Editing a nanobody against a DUF2283 protein

The starting design was a nanobody that sat with all three CDR loops against the strands and neighbouring loops of its target, a DUF2283 domain-containing protein from a Verrucomicrobiota bacterium. Every structure and every effect on binding described here is a computed prediction, not a measurement. Residues are numbered sequentially along each chain, without an antibody numbering scheme.

Target sequence: MKITYDPEVDAAYIYLTEQRGEVTTVKANENVFLDYGAADELVGIEILDASQVLGFDRAHPRITIDKALAVCAA

Starting nanobody: QVQLQESGGGLVQAGGSLRLSCAASGRTSSVRTVGWFRQAPGKEREFVAAVPRRNGETYYADSVKGRFTISRDNAKNTVFLQMNSLKPEDTAVYYCAGGESIGYYDDPSKYDYWGKGTQVTVSS

The two are predicted to dock like this:
Amino acid sequence: MKITYDPEVDAAYIYLTEQRGEVTTVKANENVFLDYGAADELVGIEILDASQVLGFDRAHPRITIDKALAVCAA
Amino acid sequence: QVQLQESGGGLVQAGGSLRLSCAASGRTSSVRTVGWFRQAPGKEREFVAAVPRRNGETYYADSVKGRFTISRDNAKNTVFLQMNSLKPEDTAVYYCAGGESIGYYDDPSKYDYWGKGTQVTVSS
């Protein structure tokens, strides 16, 4: 999984796969777009106005991946 | 709420080169794909090239492959169409189009915003 941020347009893209090929877009809302591959698999998510939607400083974009709690579930 | 402005059209000799620009303003984050279309007098508007924001893939009509290159300038919200080896049949009004959709790049209905067009004339 890769996350990119375009500071010129304030958009974040979450690549669920980097697979190339034909994509079909579904607009979830004014700020969220879902991109599907040819087999109807979700290949990406784009978030517009990402600094406001995700709550980060546009000049200093930062993401934190908190540790998983998977061991407790077992 | 998005405005697109084409520039760089003009008169050029066959075999020559020309570079079109498309500048976006307004809520430019909603422009997830930029495409170029063209329309010659008496003909239907036809697809030329497109570039989605996702991973920089580019798409071209068969008639322009190898001669035209679409690219983005990330710093300026601008997309370029470099046109080399121009032919008289490339004469048309060139339109910049922007859309929220990715995919189906040759379908004009997938584009939400359109520029006013710029004339390209290729003399023989």
């Amino acid at each position: 999984m890769k996350i990119t941020y375009d500071p010129e347009v304030d958009a974040a893209y979450i690549y669920l796969t980097e697979q190339r090929g034909e994509v079909t877009t579904v607009k979830a809302n004014e700020n969220v777009f879902l991109d599907y591959g040819a087999a109807d698999e979700l290949v990406g998510i784009e978030i517009l106005d990402a600094s406001q939607v995700l709550g980060f400083d546009r000049a200093h974009p930062r993401i934190t991946i908190d540790k998983a709690l998977a061991v407790c579930a077992a | 709420q998005v405005q697109l402005q084409e520039s760089g059209g003009g008169l050029v000799q066959a075999g020559g080169s020309l570079r079109l620009s498309c500048a976006a303003s307004g809520r430019t984050s909603s422009v997830r794909t930029v495409g170029w279309f063209r329309q010659a007098p008496g003909k239907e508007r036809e697809f030329v090239a497109a570039v989605p924001r996702r991973n920089g893939e580019t798409y071209y009509a068969d008639s322009v492959k190898g001669r035209f290159t679409i690219s983005r300038d990330n710093a300026k919200n601008t997309v370029f169409l470099q046109m080399n080896s121009l032919k008289p049949e490339d004469t048309a009004v060139y339109y910049c189009a922007g859309g929220e959709s990715i995919g189906y790049y040759d379908d004009p209905s997938k584009y939400d915003y359109w520029g006013k067009g710029t004339q390209v004339t290729v003399s023989s």

In CDR1, Arg27 formed a salt bridge with the target's Asp49 and hydrogen-bonded to the backbone of Glu30, Ser29 rested against Val9 and Leu48, and Arg32 paired with Asp35 and Glu46. In CDR2, Arg53 also reached the target's Glu46, Arg54 and Asn55 lay against the patch formed by Tyr13 and Tyr15, and Glu57 paired with Arg20. In CDR3, Glu100 met the target's Lys27, while Ile102 and Tyr104 lay along the stretch from Val23 to Thr25. The framework residue Arg72 added a salt bridge to the target's Asp6.

Each mutant was compared with the parent sequence, meaning the best design up to that point. All edits were in the nanobody.

Ile102→Arg, in CDR3, was predicted to be deleterious. The isoleucine had packed against the target's Val23 while its backbone hydrogen-bonded to Thr25. The mutant could not be placed on the target with confidence, so the arginine's contacts were unknown. A long, charged side chain was probably a poor substitute for a compact hydrophobic one beside a valine.

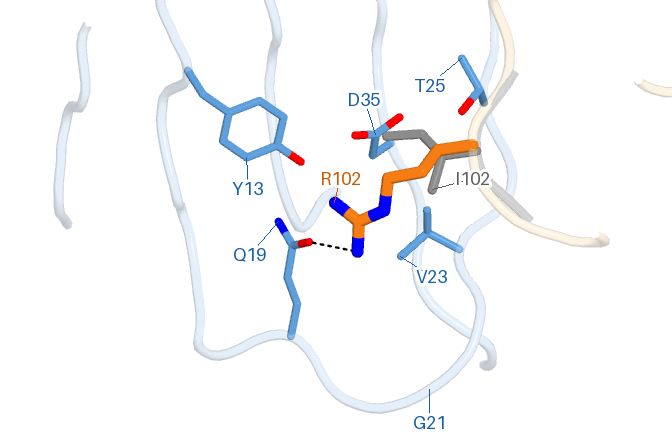
Ile102→Arg near the target's Val23, Thr25 and Asp35, with the old side chain gray, the new one orange and target residues blue. These views use one predicted model apiece and draw its polar contacts as dashes; the text follows the consensus of the predictions, so the two can differ.

Thr28→Phe/Arg54→Ile/Glu57→Thr/Ile102→Asn came out behind in the prediction, with no dependable binding pose. Thr28 had only grazed the target's Val9. The other edits removed Arg54's side-chain hydrogen bonding near Tyr13, the charge with which Glu57 met Arg20, and the hydrophobic group that Ile102 laid against Val23. No single edit could be blamed.

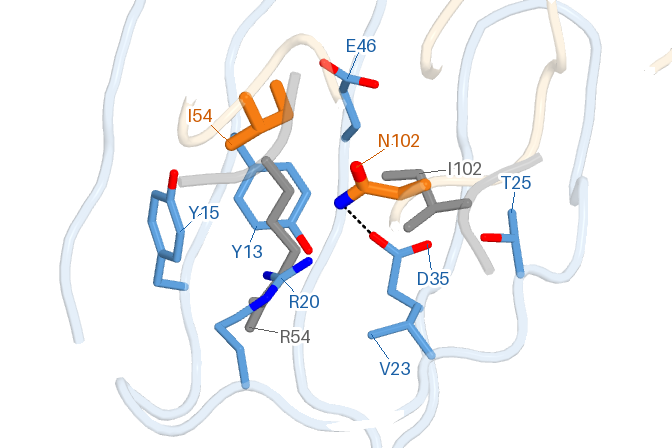
Arg54→Ile and Ile102→Asn, with target residues including Tyr13, Tyr15, Val23 and Thr25.

Ser101→His was predicted to be harmful. This CDR3 serine had made only glancing contact with the target's Thr25, and the mutant's position on the target was uncertain. So slight a contact did not explain the result, though a ring may have been too bulky for this part of the loop.

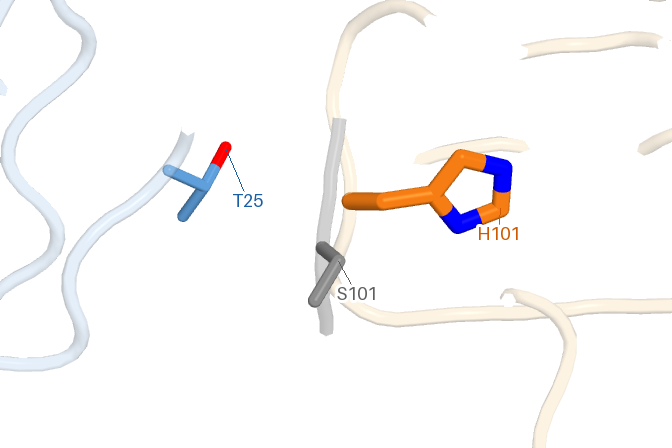
Ser101→His beside the target's Thr25.

Ser101→Asp was predicted to be neutral. Like the serine, the aspartate just brushed the target's Thr25. Elsewhere, the nanobody's Glu57 lost its salt bridge to Arg20 but hydrogen-bonded to the backbone of Gly21, Arg54 reached the backbone of Gln19, and Ile102 met Asp35. Position 101 seemed to tolerate a small polar residue better than a ring, but the edit offered no advantage and was not kept.

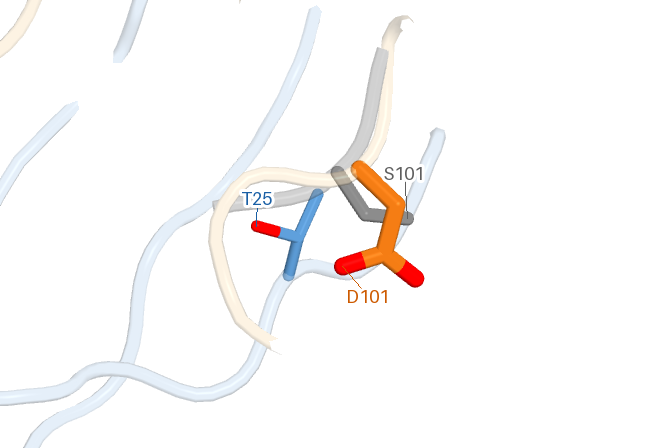
Ser101→Asp beside the target's Thr25.

With Arg32→His/Arg53→Asn/Arg54→Phe/Ile102→Leu, the modelled interface deteriorated sharply, and no reliable pose emerged. Arg32 and Arg53 had supplied positive charge to the target's acidic Asp35 and Glu46. Histidine is mostly uncharged at neutral pH, and both it and asparagine are shorter than arginine. Losing those salt bridges was a plausible cause, although the residues facing the target's tyrosines and Val23 had changed too.

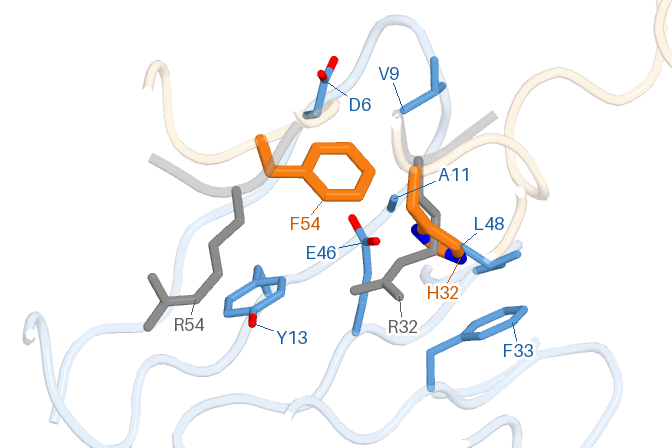
Arg54→Phe and Arg32→His laid onto the parent's pose, near the target's Tyr13, Phe33 and Glu46.

Gly103→Ala came out behind in the prediction. The glycine, in CDR3, had hardly any contact with the target's Val23, and the mutant gave no trustworthy pose to inspect. Glycine allows backbone angles that other residues disfavor, so even an added methyl group may have disturbed the loop between Ile102 and Tyr104.

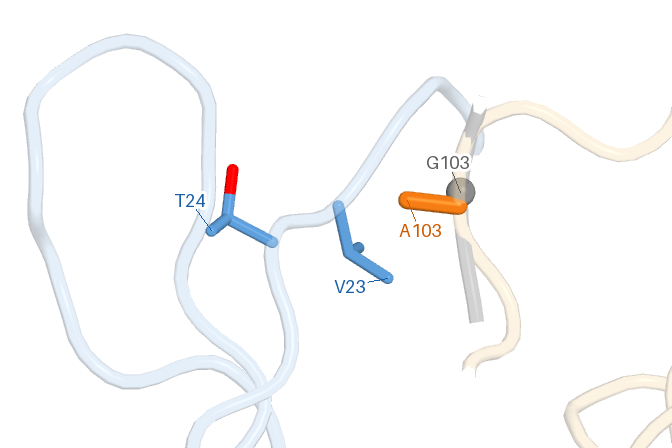
Gly103→Ala near the target's Val23 and Thr24.

Arg27→Lys/Arg53→Asn/Glu57→Met/Ser101→Tyr was predicted to be strongly deleterious, and its placement was unresolved. Lysine kept the charge that had met the target's Asp49, but offered less hydrogen-bonding capacity than arginine. The edits at 53 and 57 removed charged partners of the target's Glu46 and Arg20, and the tyrosine put a large ring beside Thr25. Their separate effects could not be told apart.

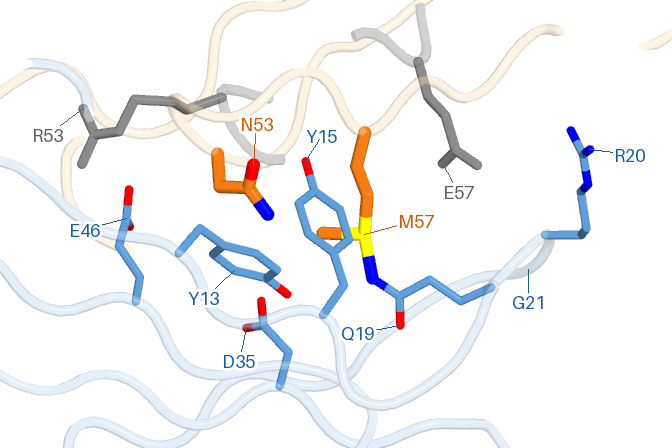
Arg53→Asn and Glu57→Met, with target residues including Arg20, Asp35 and Glu46.

Ser29→Tyr, in CDR1, came out far behind in the prediction. The serine had fitted against the target's Val9 and Leu48, whereas the mutant found no convincing pose. Hydrophobic neighbours might seem to invite an aromatic ring, but there was probably too little room for one.

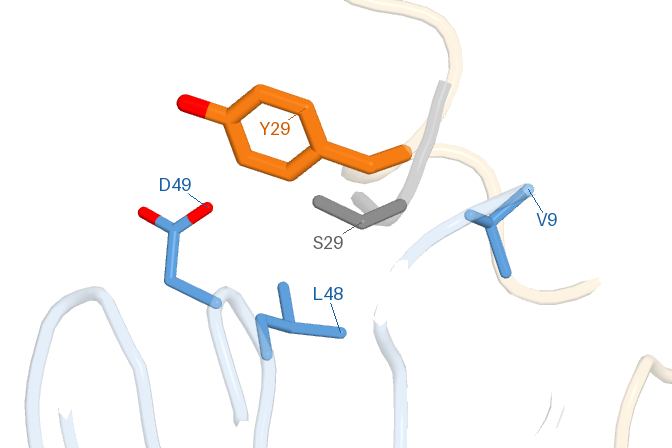
Ser29→Tyr near the target's Val9, Leu48 and Asp49.

Arg53→Tyr/Glu57→Asp/Glu100→Asp/Gly103→Ala was predicted to be very harmful, again leaving the pose in doubt. The tyrosine could not reproduce Arg53's salt bridge to the target's Glu46. The aspartates kept their negative charge but shortened the reach toward the target's Arg20 and Lys27. Gly103→Ala had already been unfavorable alone, though its share of this larger loss was unknown.

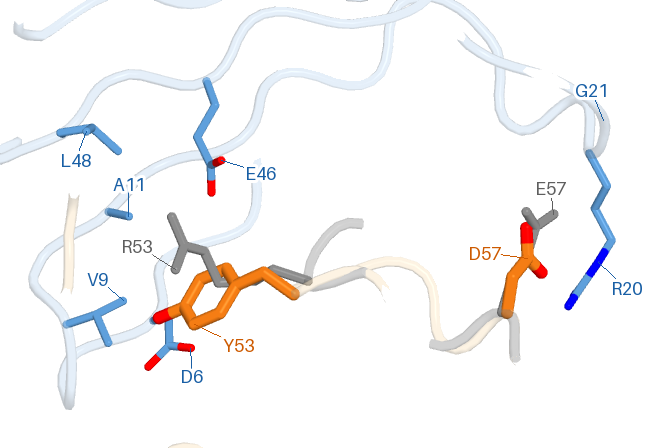
Arg53→Tyr and Glu57→Asp laid onto the parent's pose, near the target's Val9, Arg20 and Glu46.

Ser29→Asp was predicted to be deleterious, though less so than tyrosine at the same position. No pose was reliable enough to show new contacts. The edit would have put a negative charge against the target's hydrophobic Val9 and Leu48, with the acidic Asp49 nearby. Together, the two mutants suggested that this position suited a small, uncharged residue.

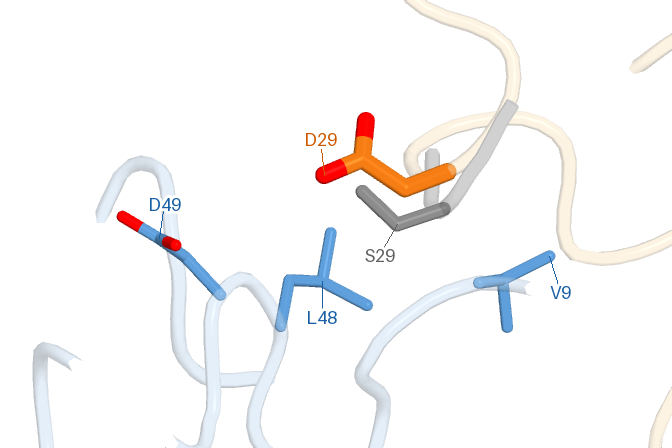
Ser29→Asp near the target's Val9, Leu48 and Asp49.

With Glu100→Leu, the modelled interface deteriorated greatly. This CDR3 glutamate had formed a salt bridge with the target's Lys27 and packed against Phe33, while sitting close to the like-charged Glu30. The mutant could not be confidently positioned. Leucine apparently gave up the charge pairing without supplying enough packing in return, which did not show that the charge itself was indispensable.

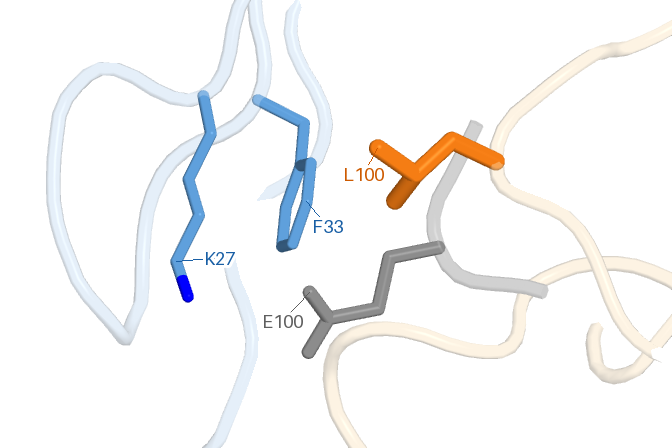
Glu100→Leu near the target's Lys27 and Phe33.

Asn55→Gly, in CDR2, was predicted to be beneficial. The asparagine had lain against the target's Tyr15 and hydrogen-bonded to it through its backbone, while the glycine made no lasting contact. The gains appeared elsewhere: the nanobody's Arg54 formed a salt bridge with Glu46, Ile102 packed against Asp35, and Glu100 was no longer close to Glu30. A more flexible loop may have let the nanobody settle differently. This mutant became the parent sequence.

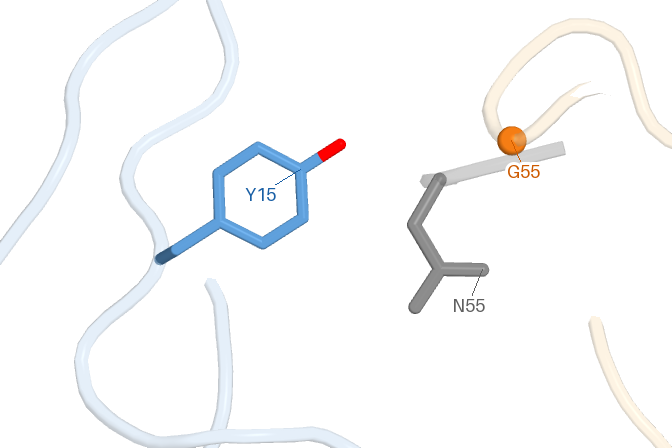
Asn55→Gly beside the target's Tyr15.

Pro52→Leu/Arg54→Val/Glu57→Asp/Glu100→Trp came out ahead in the prediction. In the parent sequence, Arg54 had touched the target's Tyr13 and paired with Asp35 and Glu46. Valine gave up those salt bridges and packed against both Tyr13 and Tyr15. Tryptophan likewise gave up the pairing with the target's Lys27, instead lying across Thr25, Lys27 and Phe33. Leu52 and Asp57 each brushed the target's Arg20, where their predecessors in the parent had made no consistent contact.

A broad indole ring can cover both a phenylalanine and the aliphatic stem of a lysine, which might explain the contrast with leucine at position 100. The surrounding sequence differed, however, and none of these edits was tested alone. All four were carried into the new parent sequence.

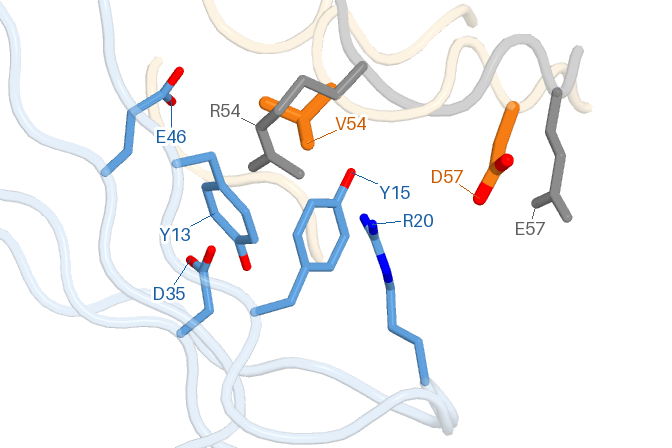
Arg54→Val and Glu57→Asp, with target residues including Tyr13, Tyr15 and Arg20.

Val54→His was predicted to be harmful. The histidine kept contact with the target's Tyr13 and gained packing and a hydrogen bond with Glu46, but lost the valine's contact with Tyr15. The new polar interaction apparently did not make up for a poorer fit against the tyrosines, and valine was retained.

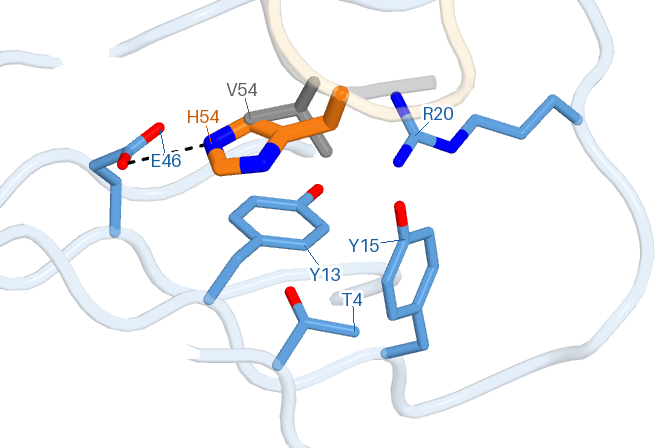
Val54→His, with target residues including Tyr13, Tyr15 and Glu46.

With Ser30→Val, in CDR1, the modelled interface improved. The serine had scarcely reached the target's Leu48, whereas the valine packed against it. Exchanging a hydroxyl for a small hydrophobic group probably suited the leucine's nonpolar surface without crowding it. The edit joined the parent sequence.

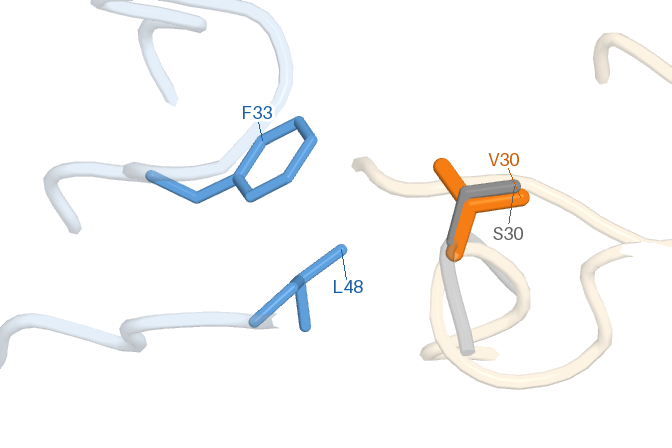
Ser30→Val near the target's Phe33 and Leu48.

Arg53→Phe was predicted to be severely deleterious, with no well-defined pose. The arginine had both packed against the target's Val9 and formed a salt bridge with Glu46. Phenylalanine could offer hydrophobic surface but no charge. Every mutant that replaced Arg53 had fallen far behind, and this single edit suggested that its charge and reach mattered in their own right.

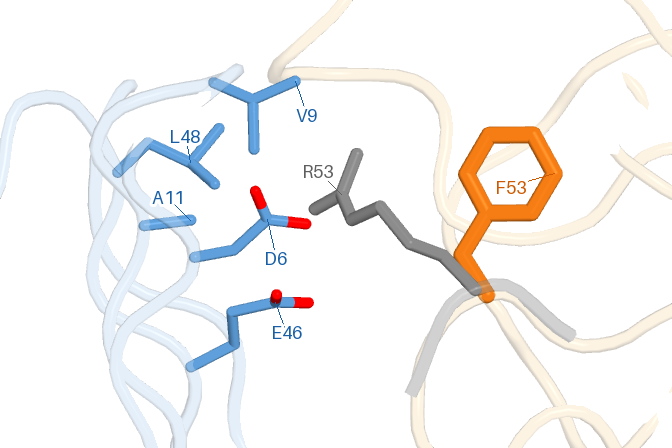
Arg53→Phe laid onto the parent's pose, near the target's Asp6, Val9 and Glu46.

Arg32→Tyr came out far behind in the prediction, and its placement on the target was unreliable. The arginine had lain against the target's Phe33 while pairing with Asp35 and Glu46. A tyrosine might pack beside a phenylalanine, but its hydroxyl could not balance the neighbouring carboxylates, the likely reason for the loss.

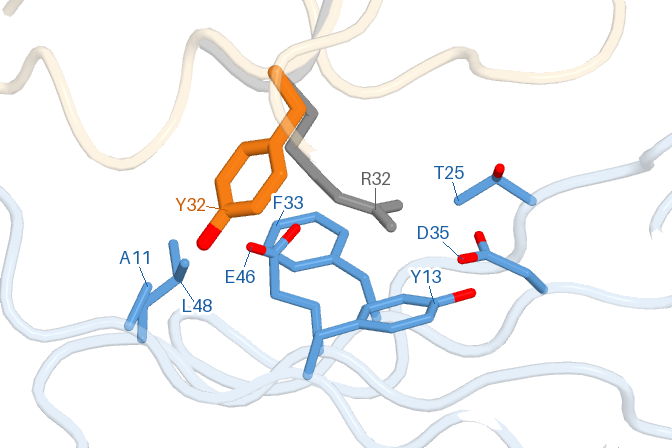
Arg32→Tyr laid onto the parent's pose, near the target's Phe33, Asp35 and Glu46.

The best design overall carried Ser30→Val/Pro52→Leu/Arg54→Val/Asn55→Gly/Glu57→Asp/Glu100→Trp. It came out far ahead of the starting design in the prediction, although confidence in its modelled interface was only moderate.

Final nanobody: QVQLQESGGGLVQAGGSLRLSCAASGRTSVVRTVGWFRQAPGKEREFVAAVLRVGGDTYYADSVKGRFTISRDNAKNTVFLQMNSLKPEDTAVYYCAGGWSIGYYDDPSKYDYWGKGTQVTVSS

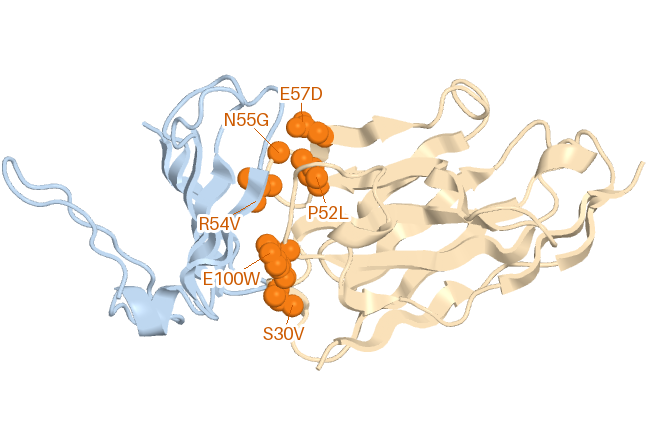
The final complex, with the target pale blue, the nanobody pale orange and side chains that differ from the start as orange spheres.

For this target, the predictions favored arginines at the acidic residues, with hydrophobic packing around them. The nanobody's Arg32 and Arg53 had the clearest support, both pairing with the target's Glu46 and Arg32 also with Asp35. In the final model, Arg27 met the target's Asp49, Asn31 and Glu30 backbone, and Asp57 paired with Arg20, though neither position was edited alone.

The favored packing came from Val30 against the target's Leu48, Val54 against Tyr13 and Tyr15, and Trp100 across Thr25, Lys27 and Phe33, the last two introduced only as part of a group. Ile102 lay against the target's Arg20, Val23 and Asp35, with its backbone bonded to Thr25. The loops did best with glycine at 55 and 103, a small uncharged residue at 29 and a small polar one at 101.

The predictions argued against aromatic replacements for Arg32 or Arg53, bulk or negative charge at 29, histidine at 54 or 101, leucine at 100, arginine at 102 and even alanine at 103.